Reshaping a minibinder against precorrin-2 dehydrogenase

A tryptophan on a helix of precorrin-2 dehydrogenase, from Chloroflexota, stood out in a site otherwise rich in alanines and arginines. The binder facing it was a 68-residue miniprotein. Nothing was tested at the bench: all structures and all effects on binding were computed.

The target sequence: MAASVYPIYLTQVDGALAVVVGGGRVATRKVQGLLAVGARVRVVSPALTEALQAWAAADRVEWVARPYTSGDLKGALLAFAATDQRAVNAQVARDAARLGILCNVADAPEEGTFHVPAVARHEGLVVAVGSGGVDPGRSRRIRDEILRWLRERISA

The starting binder: MKIYYEIVNKQAFIESDTGHYYNAPFTGEKWLLFPNSSEDGDIGNKLYEVDNLAELRKAVRKAAEAAD

Modelled complex:
């Protein structure tokens, strides 16, 4: 069943710390979105994708090159459990809950406290499409249709 | 072929009207072009490194044409 969600646009994220646990394809997607809004990003993982390594080399992310430990969430506004290890993701969710930190859990959204919707950006507008966790494919398809509509009506 | 660019915080989010997606971070010296499977999909292996936006636009067009 779809989760009840309260849609918000989080502001003042420029300079706020987001901690992403994981260094694979899922983590890369999360980091991409966070950097687009100017967040400070810490990535905790023994290894990184090529894109994440590029961001670390450019000092766009802080890379903690080891497995996750509970102290890694200290100071975070947002936490993302984005590993392929169920036990690690569950531990991140538990630690975030204990610390009162908002947490996205990629492989088990019900363990987290926020979702990341499909997002369209065009000419300063941000449109978010979500389905409460039940149909991300439909959300992405509708987001794409909306973006095409915006491009037809709002040109730079 | 029309190519859309959204450049924010030293990254380019790129889509062709033929359905090809790319992401390109700027390292402080070079733009690194990566393919993406969709708007918010999986980022693949690096395709090109280029020095500036003009070269990035050329690299994106080359990548998109090769993918067709």
């Amino acid at each position: 069943m779809a989760a009840s969600v309260y849609p918000i646009y989080l502001t003042q994220v420029d300079g706020a710390l987001a901690v992403v646990v994981g260094g694979g394809r899922v983590a890369t997607r999360k980091v991409q979105g966070l950097l687009a809004v100017g967040a400070r990003v810490r990535v905790v993982s023994p290894a990184l994708t090529e894109a994440l390594q590029a961001w670390a080399a450019a000092d766009r992310v802080e890379w903690v090159a080891r497995p996750y430990t509970s102290g890694d969430l200290k100071g975070a506004l947002l936490a993302f459990a984005a590993t392929d290890q169920r036990a690690v993701n569950a531990q991140v969710a538990r630690d975030a809950a204990r610390l009162g930190i908002l947490c996205n859990v990629a492989d088990a959204p019900e363990e987290g406290t926020f979702h990341v919707p499909a997002v369209a950006r065009h000419e300063g507008l941000v449109v978010a499409v979500g389905s409460g966790g039940v149909d991300p494919g439909r959300s992405r398809r509708i987001r794409d249709e909306i973006l095409r509509w915006l491009r037809e009506r709002i040109s730079a | 072929m029309k190519i859309y660019y959204e450049i924010v915080n030293k990254q380019a989010f790129i889509e062709s009207d033929t359905g090809h997606y790319y992401n390109a971070p700027f390292t402080g010296e070079k733009w690194l072009l990566f393919p993406n499977s969709s708007e918010d999909g999986d980022i693949g292996n690096k395709l090109y490194e280029v020095d500036n936006l003009a070269e990035l636009r050329k690299a994106v067009r080359k990548a998109a044409e090769a993918a067709d």

The binder's sheet lay across the target's W55, Q32 and A36, while an acidic binder loop reached toward the target's R25, R29 and R143. Each mutant was built on the best design so far and compared with it.

Mutant 1. Due to three swaps, V to E at position 8, Q to W at position 11 and G to Y at position 41, the predicted interaction was severely undermined. The binder's Q11 had hydrogen-bonded to the backbone of the target's Q32, while V8 had grazed the target's A36 and G41 its R29. The mutant could not be placed reliably. Crowding by the two new rings was plausible, but no single swap could be blamed.

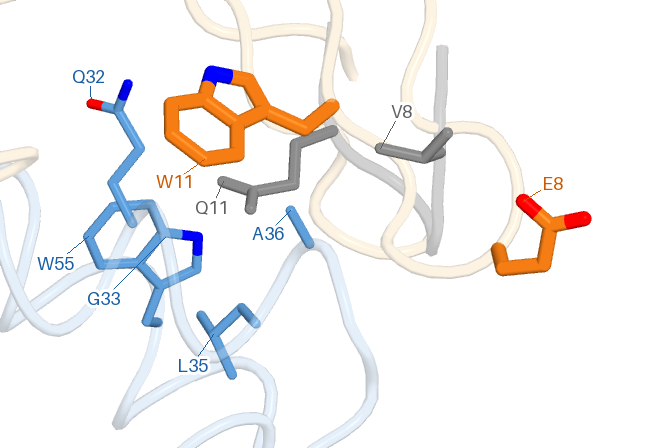
Q to W at position 11 and V to E at position 8, overlaid on the earlier pose near the target's Q32, L35 and A36, with old side chains gray, new ones orange and target residues blue. Here and below, any dashes link polar atoms that lie close in one sampled model; the text counts only contacts that most of the models share.

Mutant 2. The model suggested that N to R at position 23, L to M at position 32 and N to D at position 36 left affinity far lower than before. The binder's N23 had hydrogen-bonded to and rested against the target's Q32; L32 and N36 had only brushed the target's A54 and Q32, respectively. No dependable pose emerged, perhaps because two new charges now flanked that glutamine.

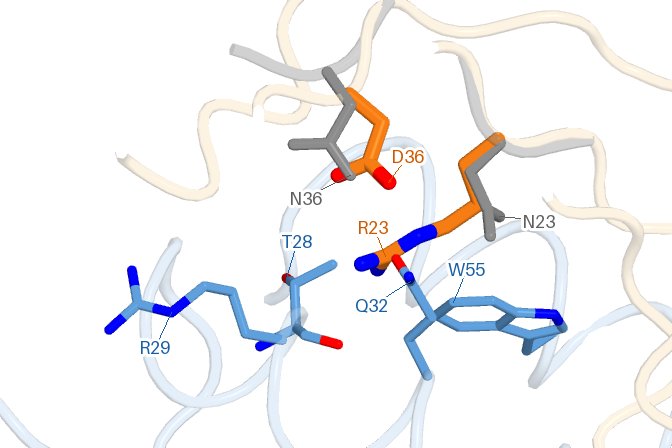
N to R at position 23 and N to D at position 36, overlaid on the earlier pose beside the target's R29, Q32 and W55.

Mutant 3. Upon swapping N to V at position 23, P to Q at position 25 and N to Q at position 36, the complex was predicted to form much less readily. The binder's P25 had lain against the target's W55, and both asparagines had met the target's Q32. With no convincing arrangement to inspect, the three effects could not be separated.

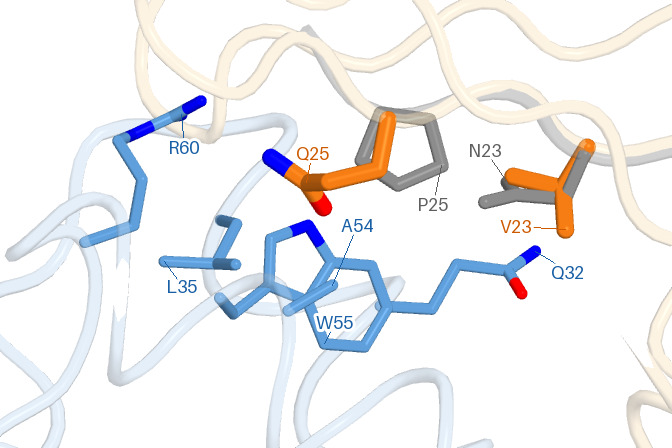
P to Q at position 25 and N to V at position 23, overlaid on the earlier pose near the target's Q32 and W55.

Mutant 4. Within the binder, the F to M change at position 34 decreased its predicted affinity. From the fourth strand, the phenylalanine had leaned on the target's E50 and A51, and without it the docking became uncertain. Methionine is also hydrophobic, but presumably a flexible chain substituted poorly for a flat, rigid ring.

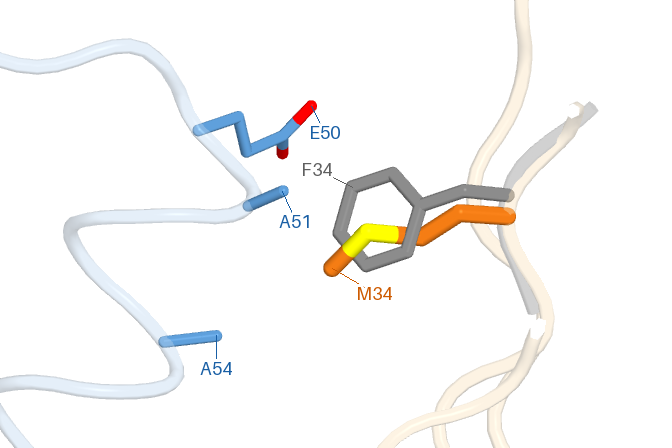
F to M at position 34, overlaid on the earlier pose by the target's E50, A51 and A54.

Mutant 5. The binder was altered by Y to L at position 21, and its modelled grip was thereby loosened. This third-strand tyrosine had made only a glancing contact with the target's D144, yet the mutant had no trustworthy placement. So faint a contact did not explain the loss.

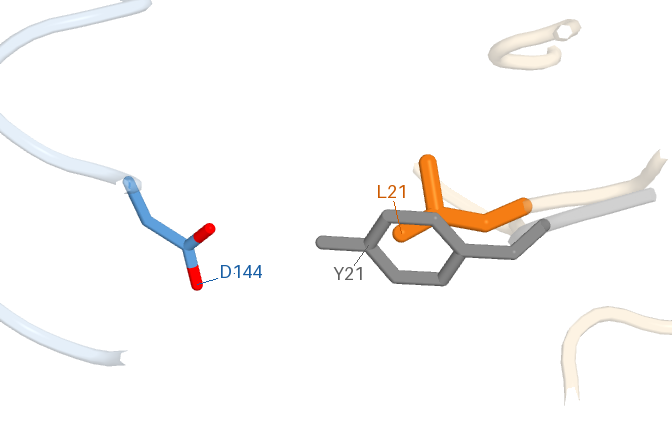
Y to L at position 21, overlaid on the earlier pose near the target's D144.

Mutant 6. Of the best design so far and the mutant with K to N at position 46, the better predicted binder was the former. The binder's K46, in a loop, had made a backbone hydrogen bond to the target's E50, and the mutant found no clear seat. Asparagine can make the same backbone bond, so lysine may have contributed through its charge or the shape of the loop.

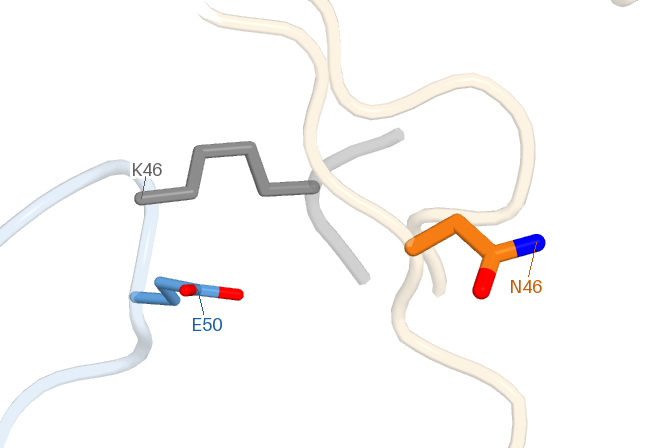
K to N at position 46, overlaid on the earlier pose beside the target's E50.

Mutant 7. Due to N to Q at position 9, D to V at position 40 and N to H at position 45, the computed interaction was greatly weakened. The binder's N9 had hydrogen-bonded to the backbone of the target's L35 and A36. Its D40 had rested on the target's R140 and formed a salt bridge with R143, while N45 had skimmed the target's E50. No firm pose remained. Valine could not keep the salt bridge, though that was only one possible cause.

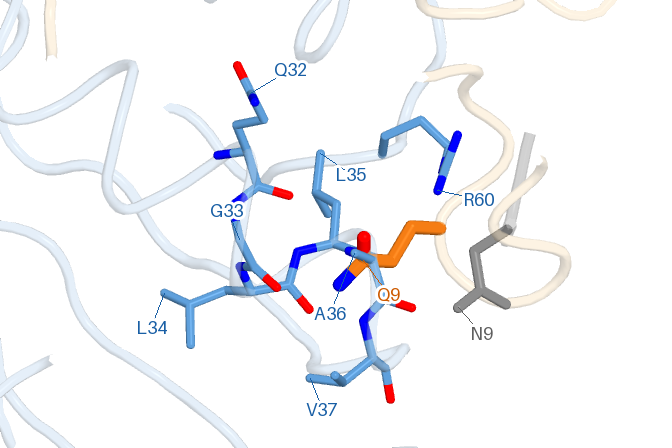
N to Q at position 9, overlaid on the earlier pose near the target's L35, A36 and R60.

Mutant 8. The model suggested that K to L at position 10, F to Y at position 34 and N to S at position 45 left affinity much lower. The binder's K10 and N45 had been marginal, just reaching the target's R60 and E50, respectively. The placement became doubtful, and suspicion fell on the hydroxyl added to the ring that had lain on the target's E50 and A51, although that swap was never tried alone.

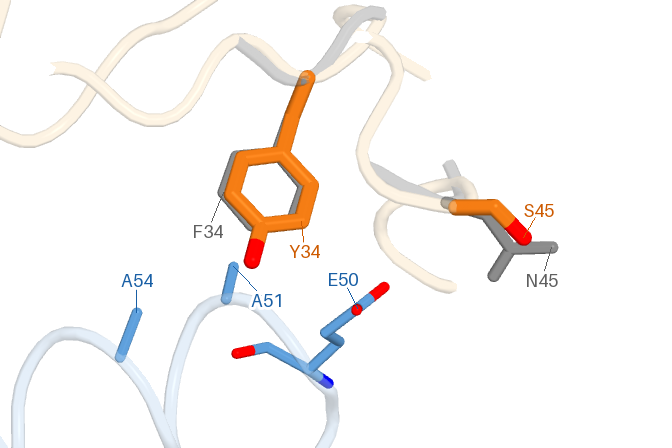
F to Y at position 34 and N to S at position 45, overlaid on the earlier pose by the target's E50 and A51.

Mutant 9. Upon swapping D to R at position 42, the modelled complex formed less readily. The binder's loop aspartate had made salt bridges with the target's R25 and R29. Reversing its charge probably turned attraction into repulsion, and no credible pose survived.

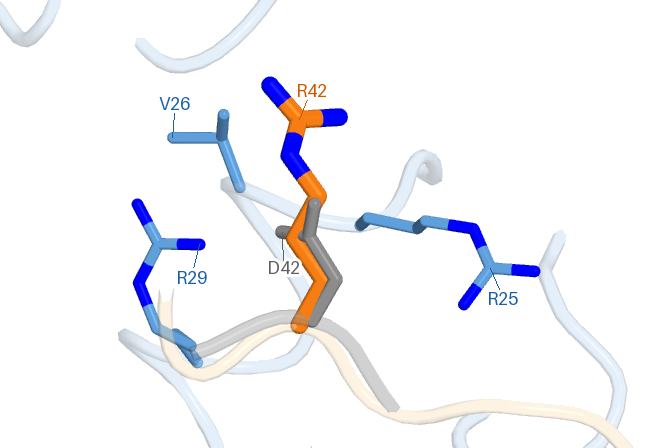
D to R at position 42, with the target's R25 and R29.

Mutant 10. Within the binder, Q to E at position 11, F to Y at position 13 and K to N at position 46 together hardly altered predicted affinity. The binder sat differently, however. Its E11 had no consistent partner, Y13 had left the target's Q32 and A36 to graze R151, and N46 had moved from the target's E50 to the fringe of R25. The tie thus said little about these residues in the original pose, and the swaps were dropped.

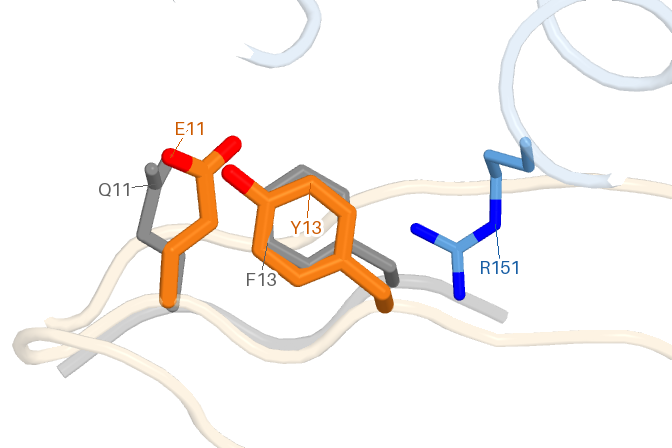
Q to E at position 11 and F to Y at position 13, with the old binder overlaid on the new pose near the target's R151.

Mutant 11. The binder was altered by K to G at position 10, and its predicted grip stayed about as it was. Both residues only brushed the target's R60, suggesting that the lysine side chain contributed little from this loop. The swap was not kept.

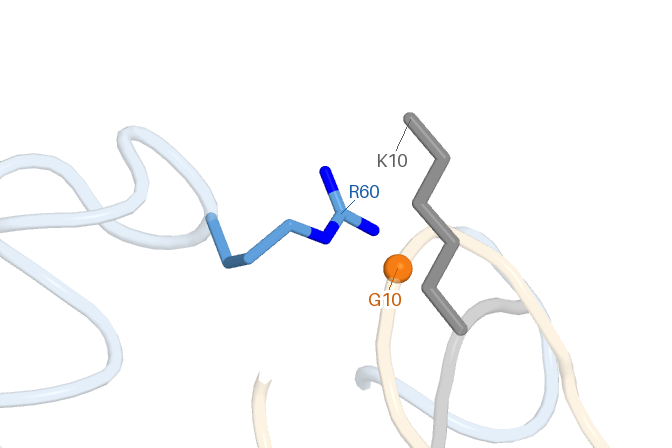
K to G at position 10, beside the target's R60.

Mutant 12. Of the best design so far and the mutant with K to S at position 46, the former was by far the better predicted binder. As with the lone asparagine swap, a short, neutral residue replaced the one bonded to the target's E50, and the docking became unreliable. Lysine's length or charge seemed to matter in this pose, though a backbone bond alone could not show why.

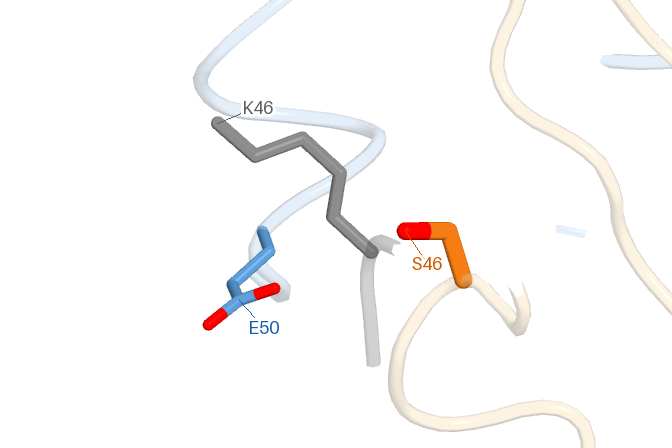
K to S at position 46, beside the target's E50.

Mutant 13. Due to F to V at position 34, the predicted interaction was badly undermined, and no clear pose was found. Valine suits a strand, but was probably too short to cover the target's E50 and A51. Together with the methionine result, this argued that hydrophobicity alone was not enough.

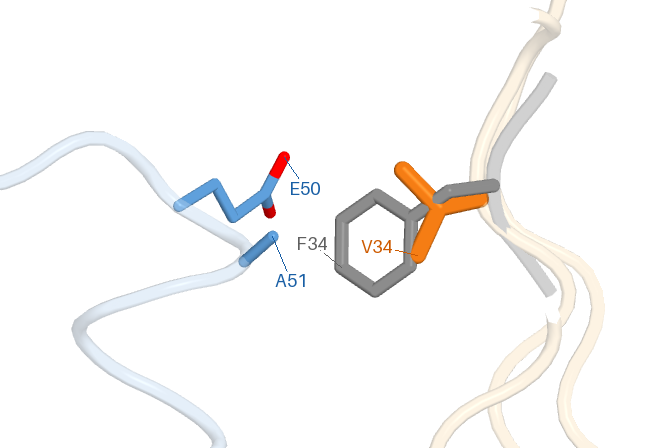
F to V at position 34, overlaid on the earlier pose by the target's E50 and A51.

Mutant 14. The model suggested that N to Q at position 36 left affinity higher than before. The binder's asparagine had scarcely reached the target's Q32, whereas glutamine, one methylene longer, hydrogen-bonded to it. This became the best design so far. The same swap had been present in mutant 3, where its companions had apparently masked the benefit.

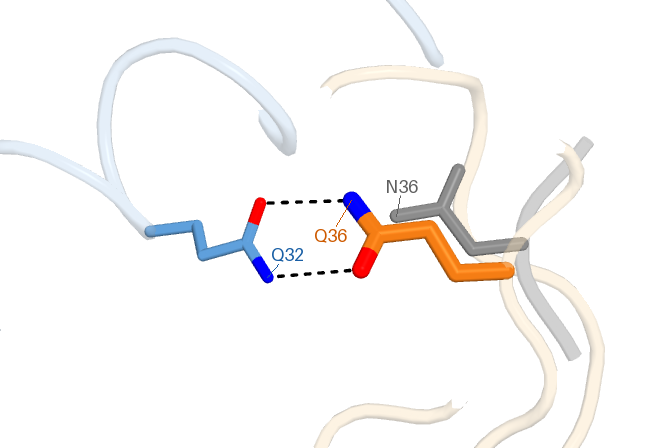
N to Q at position 36, with the target's Q32.

Mutant 15. Upon swapping E to I at position 6, the complex was predicted to form far less readily. On the first strand, isoleucine pressed against the target's R121, which glutamate had only skimmed, and the binder's E39 gained a backbone hydrogen bond to the target's R140. But E39 lost its contact with the target's R143, the binder's D40 lost its salt bridge there, and Q11 lost its bond to the backbone of the target's Q32. These distant losses seemed to outweigh the closer local fit.

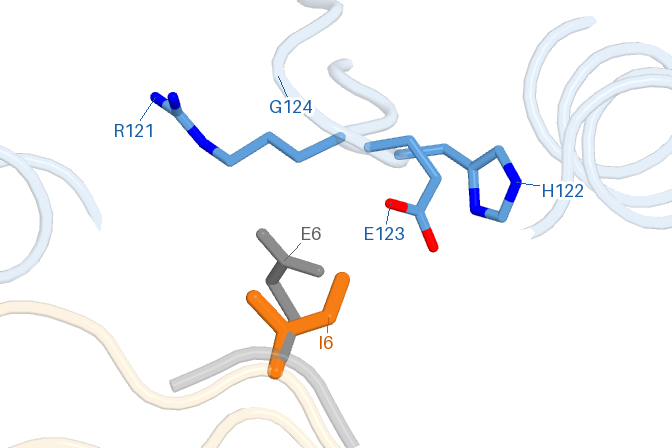
E to I at position 6, near the target's R121 and H122.

Mutant 16. Within the binder, K to R at position 10, N to F at position 23 and P to L at position 25 greatly increased predicted affinity. The binder's F23 spanned the target's Q32 and W55, where asparagine had met only Q32, and L25 kept proline's contact with W55 while adding the target's A54. R10 lay against the target's R60 despite their like charges. Elsewhere, the binder's Q11 gained contact with the target's L35 and D40 a backbone hydrogen bond to the target's R29, while T27 left the target's A58. Better hydrophobic cover of the tryptophan was a likely explanation, but no swap was isolated. All three were carried forward.

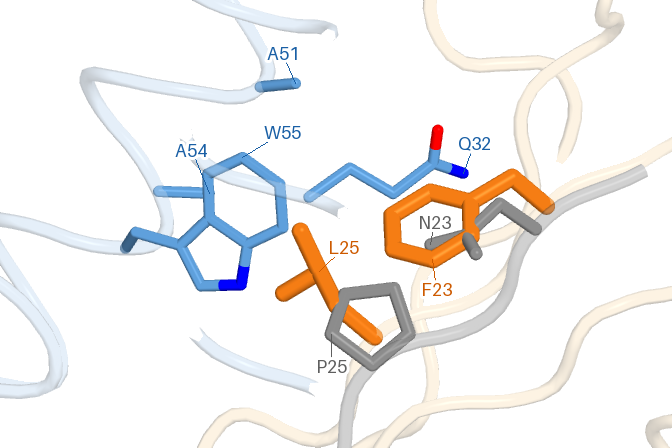
P to L at position 25 and N to F at position 23, with the target's Q32, A54 and W55.

Mutant 17. The binder was altered by Q to L at position 11, and its computed grip was thereby tightened. Leucine gave up the bond to the backbone of the target's Q32 but nestled against both L35 and A36, a nonpolar patch that probably suited it better. The binder's L25 shifted from the target's A54 to R60, F26 made a backbone hydrogen bond to R60, and T27 returned to the target's A58. The binder's N9 lost its bond to the target's L35 and its packing against A36. This swap was kept.

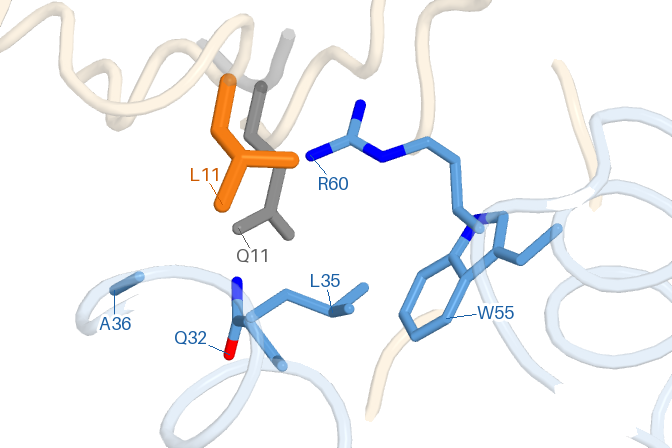
Q to L at position 11, with the target's Q32, L35 and A36.

Mutant 18. Of the best design so far and the mutant with E to Q at position 6, neither was clearly the better predicted binder. Glutamine lay against the target's R121 and hydrogen-bonded to its backbone, where glutamate had made only faint contact. As with isoleucine, a closer fit here brought no gain, and the swap was left out.

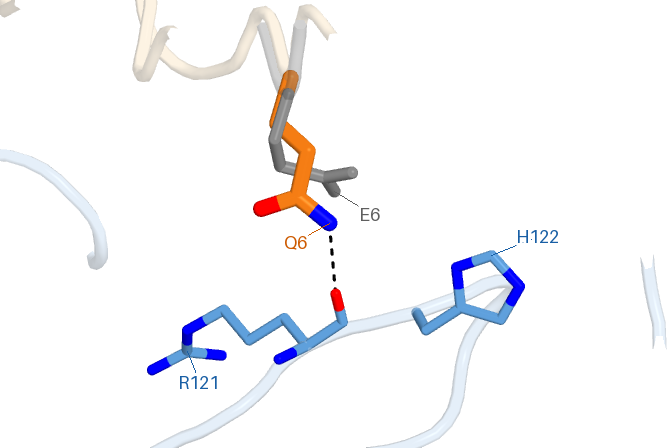
E to Q at position 6, near the target's R121 and H122.

The best design overall was mutant 17, predicted to bind far better than the start, with a confidently modelled interface. It carried R10, L11, F23, L25 and Q36.

Its sequence: MKIYYEIVNRLAFIESDTGHYYFALFTGEKWLLFPQSSEDGDIGNKLYEVDNLAELRKAVRKAAEAAD

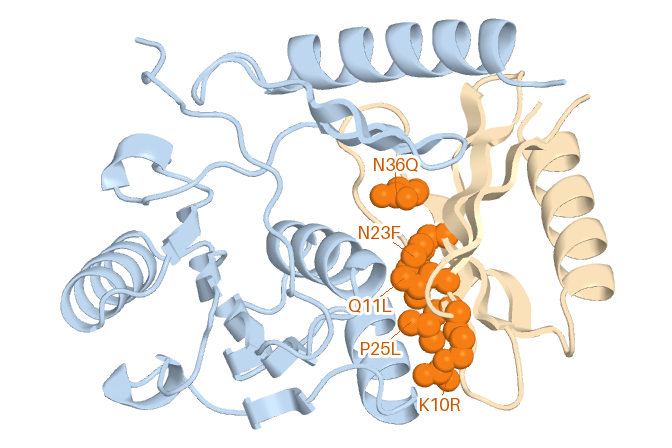
The final complex, with the target pale blue, the binder pale orange and the side chains that differ from the start as orange spheres.

The predictions favored a hydrophobic binder face over the target's W55, L35 and A36: leucine at position 11, the original F13 and F34, and phenylalanine at 23 with leucine at 25, a pair that gained only as a set with R10. Around this, they favored a glutamine at 36 long enough to reach the target's Q32, an aspartate at 42 between the target's R25 and R29, and retention of the binder's K46 and Y21. The binder's Y4 and E15 met the target's R151, and I43 its T28, Q32 and W55, but these were never varied. The changes to avoid were a positive charge at 42, a flexible or small replacement for the ring at 34, short neutral residues at 46, and isoleucine at 6, where a new contact came with the loss of established ones.